The surface that the binder covers is mostly helical: a hydrophobic patch of leucine, alanine and isoleucine side chains, bordered by acidic residues. It belongs to a bacterial mRNA interferase toxin of the RelE/StbE family, part of a type II toxin-antitoxin system.

The target sequence is: MDVIWEPEAEADLDSILEYIAKDNIEAAIYVTNEIYQQVSMMLAPVSRRGKKGRVAGTMELVILRTPYIAVYAKKGPLLRIIKVLHGSEVLRFGALKVR

The starting design is a minibinder of 92 residues: MFENIENMDEKERKIYEKKVKRYLKAIEVWLDTGGEKLELAEKLLEELEELYEYIKEYAGDLEEFREILERIEELIRRLREAIEELRRRRRR

Predicted structure:
Amino acid sequence: MDVIWEPEAEADLDSILEYIAKDNIEAAIYVTNEIYQQVSMMLAPVSRRGKKGRVAGTMELVILRTPYIAVYAKKGPLLRIIKVLHGSEVLRFGALKVR
Amino acid sequence: MFENIENMDEKERKIYEKKVKRYLKAIEVWLDTGGEKLELAEKLLEELEELYEYIKEYAGDLEEFREILERIEELIRRLREAIEELRRRRRR
């Protein structure tokens, strides 16, 4: 099983890192490492999984110890990471997609 | 991320390369927007010096890491300059 980061999700990580690093580089590194590690841990046979996402066809993994959520889709053996959002942005993301 | 780089397959090396680039970007942003904590700058310098030697030893002849080594050298220089300026301010 494999994780594929879509370009937009990679851009989200970069934006998060840049935003935090301006004030707290240690936090920026910590948060981005947690996001990467917890997403990667979903590949394990016994692992924490996301919940059904607000956008149809997606799942949402809360990144523990951070305010962030990874939006992903599972397609056979592939996990596609679509977006990484601050929790406050999830409602807006879901509302912009037709309910 | 100090596992044996030369034993990594291509996929593992690409993941490691991205991880390193994000780390360097965080330091660049911090320096560009202030970088005024002496103790943190000293810690980052030590970490970069260790990372440089690690990558040079285990991946120094790999083309995809040549640019990374150059970026680390530049950041080390910037950190040393920042540290010297911050130390002067404390002595004045």

Helix 1 of the binder supplies most of the interface. Its K11, K18 and R22 form salt bridges with the target's D2, E10 and D14, while the stretch from Y23 to W30 lies across target residues L17, E18, A21, K22, I25 and I29. From helix 2, L40 and L44 meet target I25, and K43 pairs with target E26. All structures and effects on binding described here are a prediction model's estimates, presumably reasonable but never measured. Each mutant is made from, and compared with, the best design so far, called the template.

K18R/K19S/L40Y changes three binder residues: K18 pairs with target E10, K19 grazes target N33, and L40 rests on target I25 and E26. This mutant is dropped, as it is predicted to bind worse. It cannot be placed reliably on the target, so its contacts are unknown. Tyrosine may be too bulky at position 40, but its effect cannot be separated from those of the other mutations.

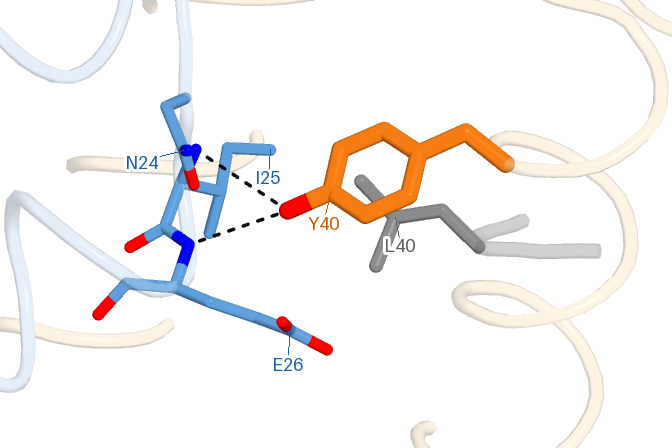
L40Y beside target N24, I25 and E26, with the old side chain in gray, the new one in orange and the target's residues in blue. Dashes in these pictures mark polar contacts in a single prediction; the text follows the consensus of the predictions, so the two can differ.

K37D reverses the charge of a binder loop residue that has no steady contact with the target. Predicted affinity increases, and the mutant becomes the template. D37 makes no steady contact either, and binder K18 loses its salt bridge with target E10, so the contacts do not explain the gain.

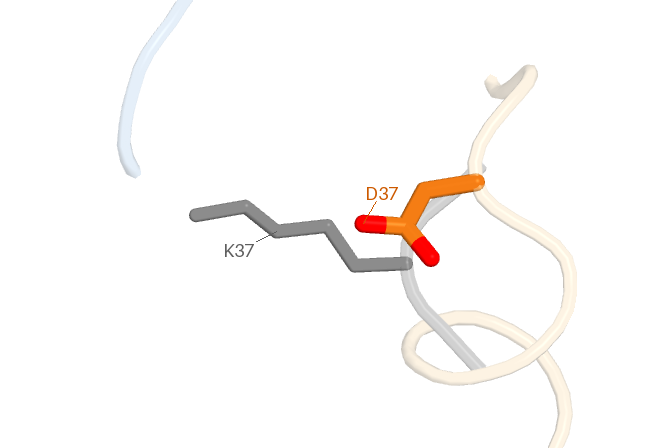
K37D in the binder's loop, with no target residue close enough to be drawn.

K18D/K19S/R22K alters a basic cluster on helix 1. In the template, K18 leans on target Y36, K19 brushes target N33, and R22 lies against target L17 while hydrogen bonding to N33. With these mutations, the binder's modelled hold loosens greatly, and no dependable pose emerges. A plausible cause is that the cluster loses two positive charges and gains a carboxylate near the target's acidic E10 and D14, though no single mutation can be blamed.

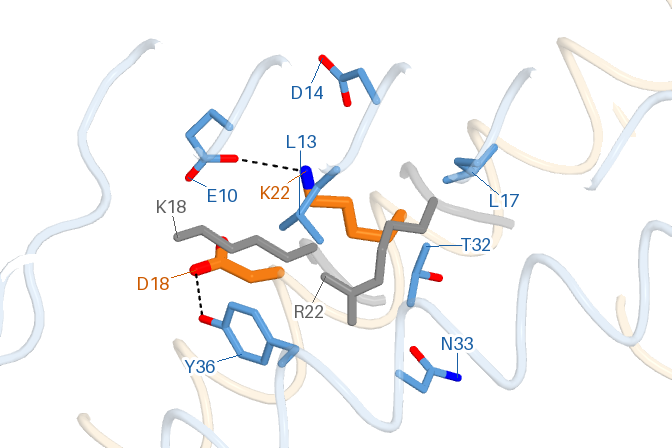
R22K and K18D, with target residues including E10, D14, L17, N33 and Y36.

L44F puts an aromatic ring in place of a helix 2 leucine that touches target I25. The mutant shows reduced binding in the prediction. F44 reaches both I25 and I29 of the target, and binder K18 regains target E10, but binder T33 loses its contact with target K22. The ring may shift the binder's seating, so that a broader local contact gives a poorer overall fit.

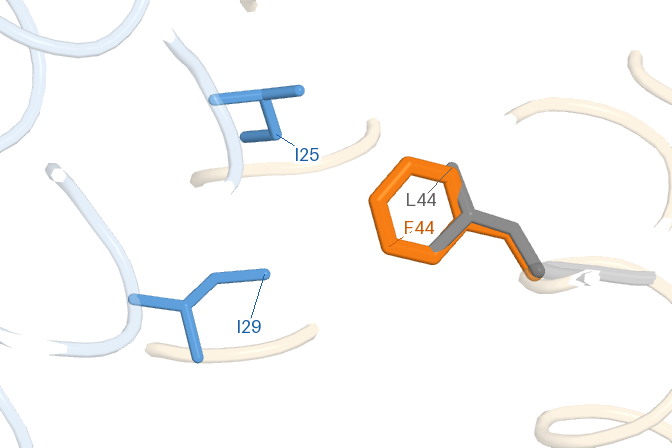
L44F with target I25 and I29, the old binder laid onto the new pose.

K43Y replaces the helix 2 lysine that forms a salt bridge with target E26. Relative to the template, it is predicted to strongly disfavor complex formation. The binder's position becomes uncertain. Tyrosine cannot supply a positive charge to the glutamate, which suggests that the ion pair matters, although the ring's bulk could also contribute.

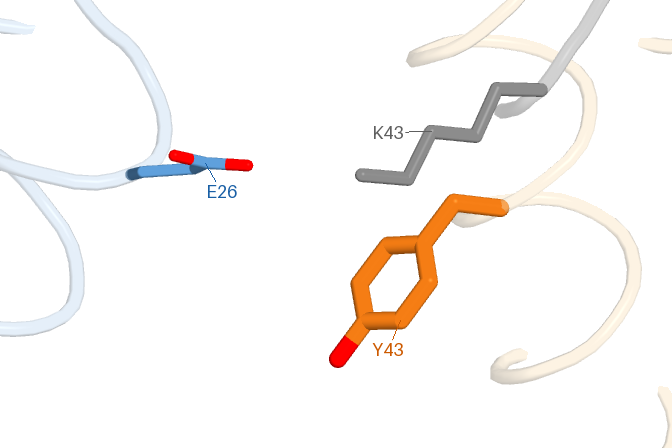
K43Y next to target E26.

R22K/L40E/L44F changes the arginine that contacts target L17 and N33, together with two leucines that touch target I25. The mutant is discarded, with weaker binding expected. The binder's new K22 pairs with target E10 and D14 and touches L13, L17 and Y36, and its K18 and K19 gain contacts too. However, E40 has no steady partner, and while F44 stays on target I25, binder T33 again loses target K22. The added salt bridges apparently fail to offset the cost of the other changes, which include placing a carboxylate near target E26.

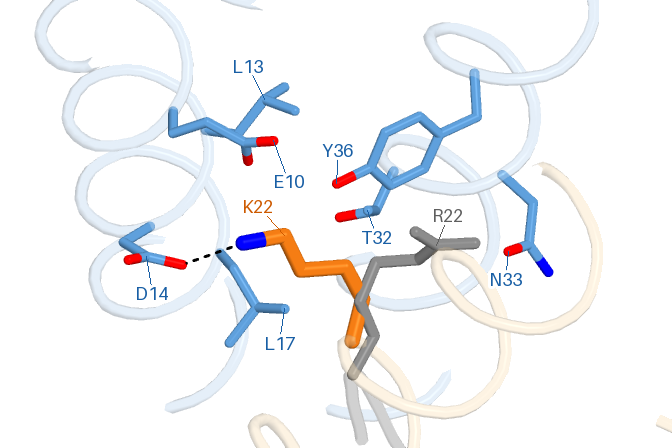
R22K among target residues including E10, L13, D14, L17 and Y36.

I27M exchanges a helix 1 isoleucine that only skims target I25. Computed affinity is about maintained, and the template stays as it is. Methionine makes fuller contact with that residue, but perhaps gains too little to repay the cost of ordering a more flexible side chain.

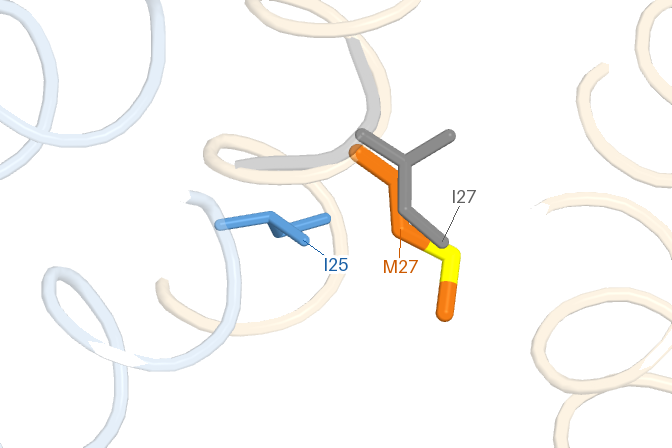
I27M beside target I25.

K25R/T33A/G35N affects the end of helix 1 and the following loop. Binder K25 lies on target L17 and E18 and forms a salt bridge with the latter, T33 touches target K22, and G35 has no steady contact. With these mutations the predicted hold tightens, and all three enter the template. R25 and A33 keep their predecessors' contacts, N35 adds a hydrogen bond to the backbone of target K22, and binder V29 also settles against that lysine. The new hydrogen bond is an attractive explanation, since it could anchor the loop, but the mutations are not tested separately.

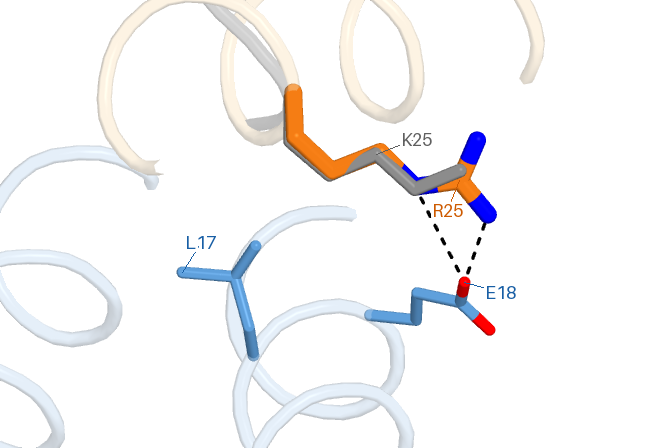
K25R with target L17 and E18.

L40M replaces a helix 2 leucine that now makes only marginal contact with target I25. The mutant shows improved predicted binding and becomes the template. M40 packs against both I25 and E26 of the target, probably because its longer, unbranched chain can follow the surface. Farther away, binder R22 gains a hydrogen bond to the backbone of target E10 and a contact with target L13.

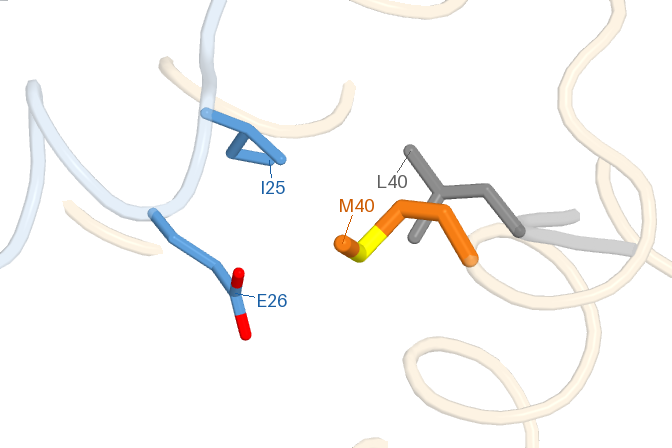
L40M with target I25 and E26.

Y54H changes a helix 2 tyrosine that has no lasting contact with the target. Relative to the template, it seems to leave modelled complex formation unaffected, and it is not carried forward. Histidine finds no partner either, as is reasonable for a position outside the interface.

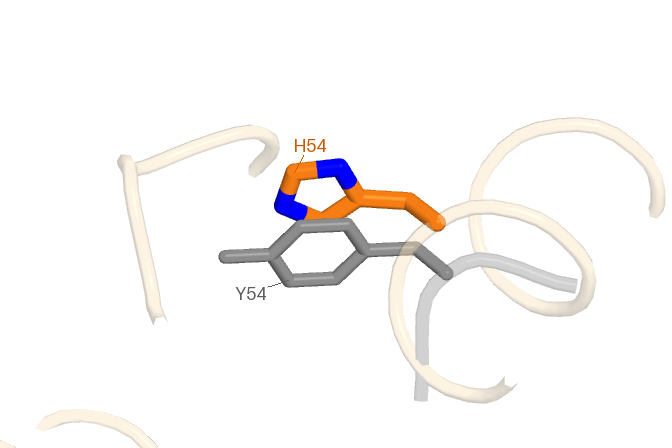
Y54H, with no target residue near enough to be shown.

M40A trims the methionine lying on target I25 and E26 to a methyl group. This mutant is set aside, as it is computed to bind worse. A40 has no steady contact, and binder R22 loses the two interactions that arrived with M40. Alanine is presumably too short, which supports the idea that position 40 needs nonpolar reach.

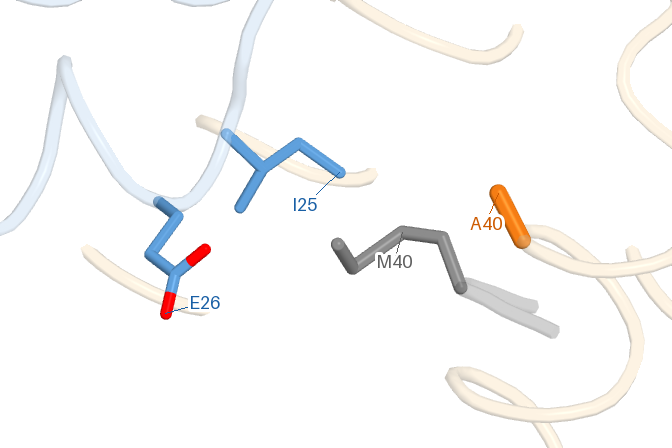
M40A with target I25 and E26.

K18N/Y23F/A33S alters three helix 1 residues: K18 pairs with target E10, Y23 rests on target I29, and A33 touches target K22. Predicted affinity decreases. F23 keeps its contact, but N18 has no steady partner and S33 only grazes the target lysine. Binder R22 lets go of target E10 and L13 and hydrogen bonds to target N33, while binder A26 gains target I29. Leaving E10 without either basic partner may account for the decline, although the other two mutations could share in it.

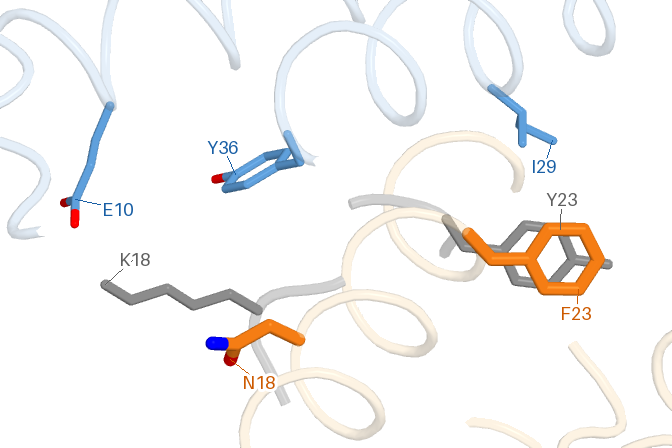
Y23F and K18N with target E10, I29 and Y36.

K18P substitutes proline for the same lysine, the partner of target E10. The binder's hold is predicted to loosen. P18 makes no steady contact, and binder R22 again releases target E10 and L13. Loss of charge is a likely cause, and proline, which lacks a backbone amide hydrogen, may also distort helix 1.

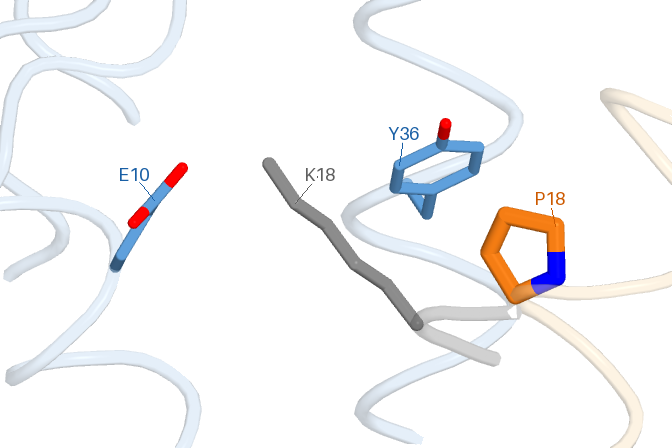
K18P with target E10 and Y36.

L44S puts a small polar residue in place of the leucine against target I25. The mutant shows essentially unchanged binding in the model, and the template keeps leucine. S44 scarcely reaches the target, while binder M40 gains target N24, perhaps in compensation. Binder R22 loses target E10 and L13 here too, so those contacts alone are unlikely to explain the earlier gains and losses.

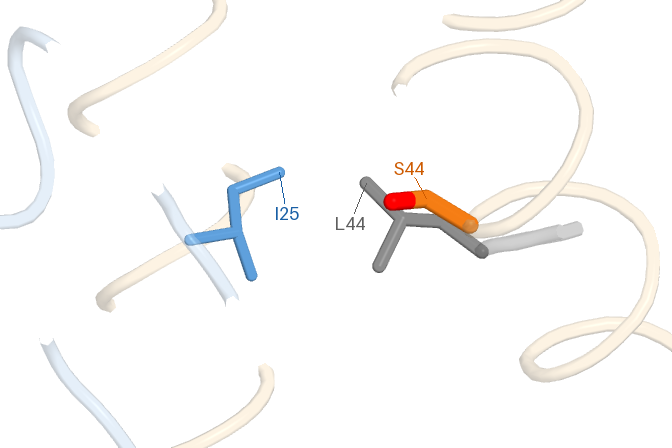
L44S beside target I25.

W30I replaces the helix 1 tryptophan that lies against target I25. Compared with the template, it is expected to strongly disfavor complex formation. No well-defined complex is obtained. Isoleucine is also hydrophobic, so the size and flat shape of the indole probably matter, whether for covering the target or for supporting the binder's own fold.

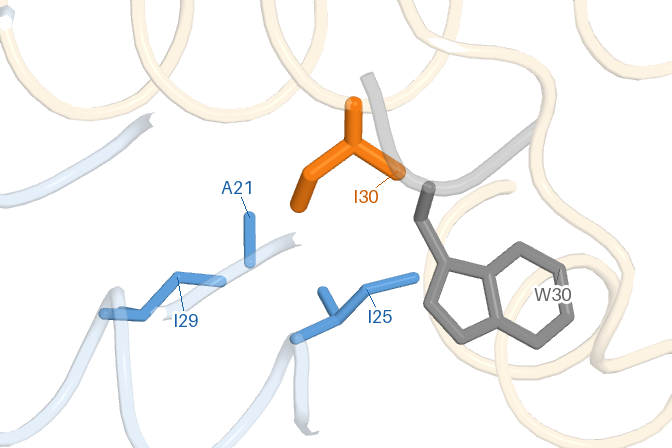
W30I with target A21, I25 and I29.

R22Q neutralizes the arginine that pairs with target E10 and D14, hydrogen bonds to the E10 backbone and touches L13. The mutant is dropped for weaker predicted binding. Q22 contacts only target L17, and binder K18 gains target Y36. Although the arginine changes partners between mutants, a positive charge near this acidic patch appears to be useful.

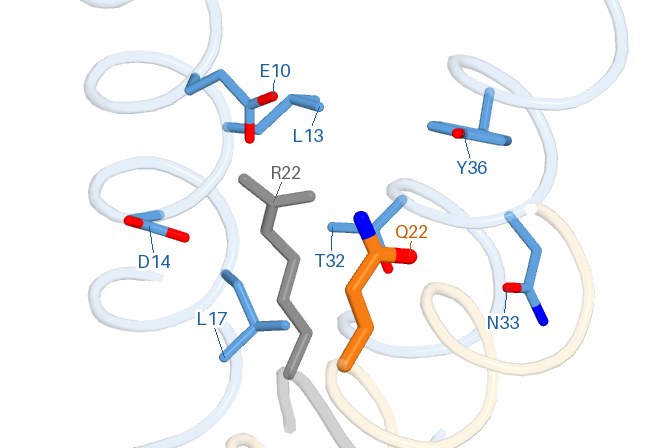
R22Q among target residues including E10, L13, D14, L17 and Y36.

A26Y places a large ring where a helix 1 alanine meets target L17 and I25. Computed affinity decreases sharply, and the mutant has no trustworthy pose. The alanine probably sits where the two proteins approach closely, leaving no room for tyrosine.

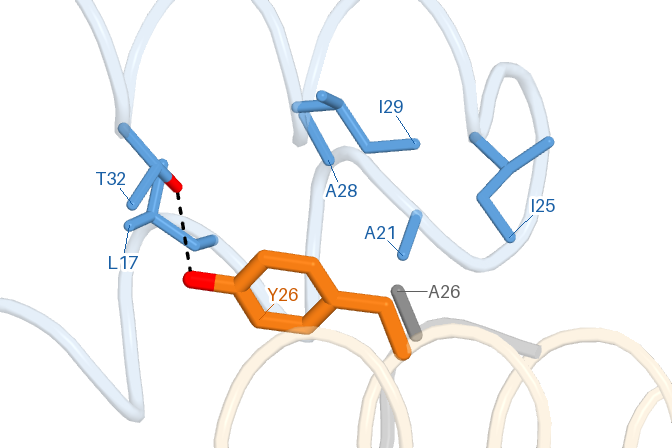
A26Y with target L17, A21, I25, A28, I29 and T32.

The best design overall carries K25R/T33A/G35N/K37D/L40M. Its interface is modelled with confidence, and it is predicted to bind far better than the starting design.

Its sequence is: MFENIENMDEKERKIYEKKVKRYLRAIEVWLDAGNEDLEMAEKLLEELEELYEYIKEYAGDLEEFREILERIEELIRRLREAIEELRRRRRR

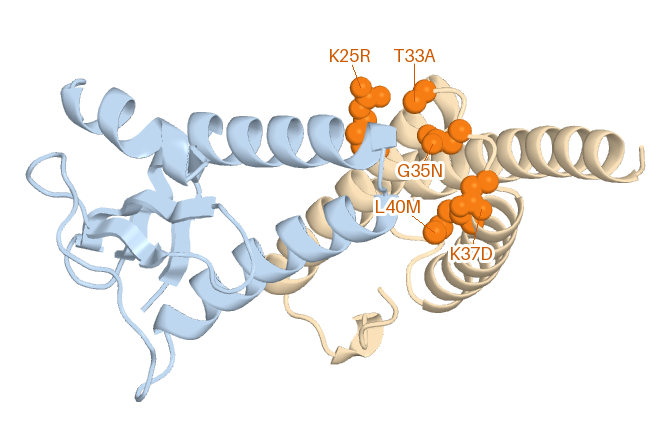
The whole final complex, with the target in pale blue, the binder in pale orange and the side chains that differ from the start as orange spheres.

The predictions favor a binder that fits closely around the target's L17 and I25, with a small residue at binder position 26, tryptophan at 30 and a long, flexible, nonpolar side chain at 40. Around this core they favor positive charges: binder K18 and R22 toward target E10 and D14, and binder K43 toward target E26. Binder R25, A33 and N35 are favored as a set, facing target E18 and K22, and D37 is favored for reasons the contacts do not reveal. The binder tolerates methionine at 27, serine at 44 and histidine at 54 without gain. The changes to avoid, by these predictions, are aromatic bulk at 26, 43 or 44, isoleucine in place of the tryptophan at 30, truncation at 40, and removal of the positive charges that face the target's acidic border.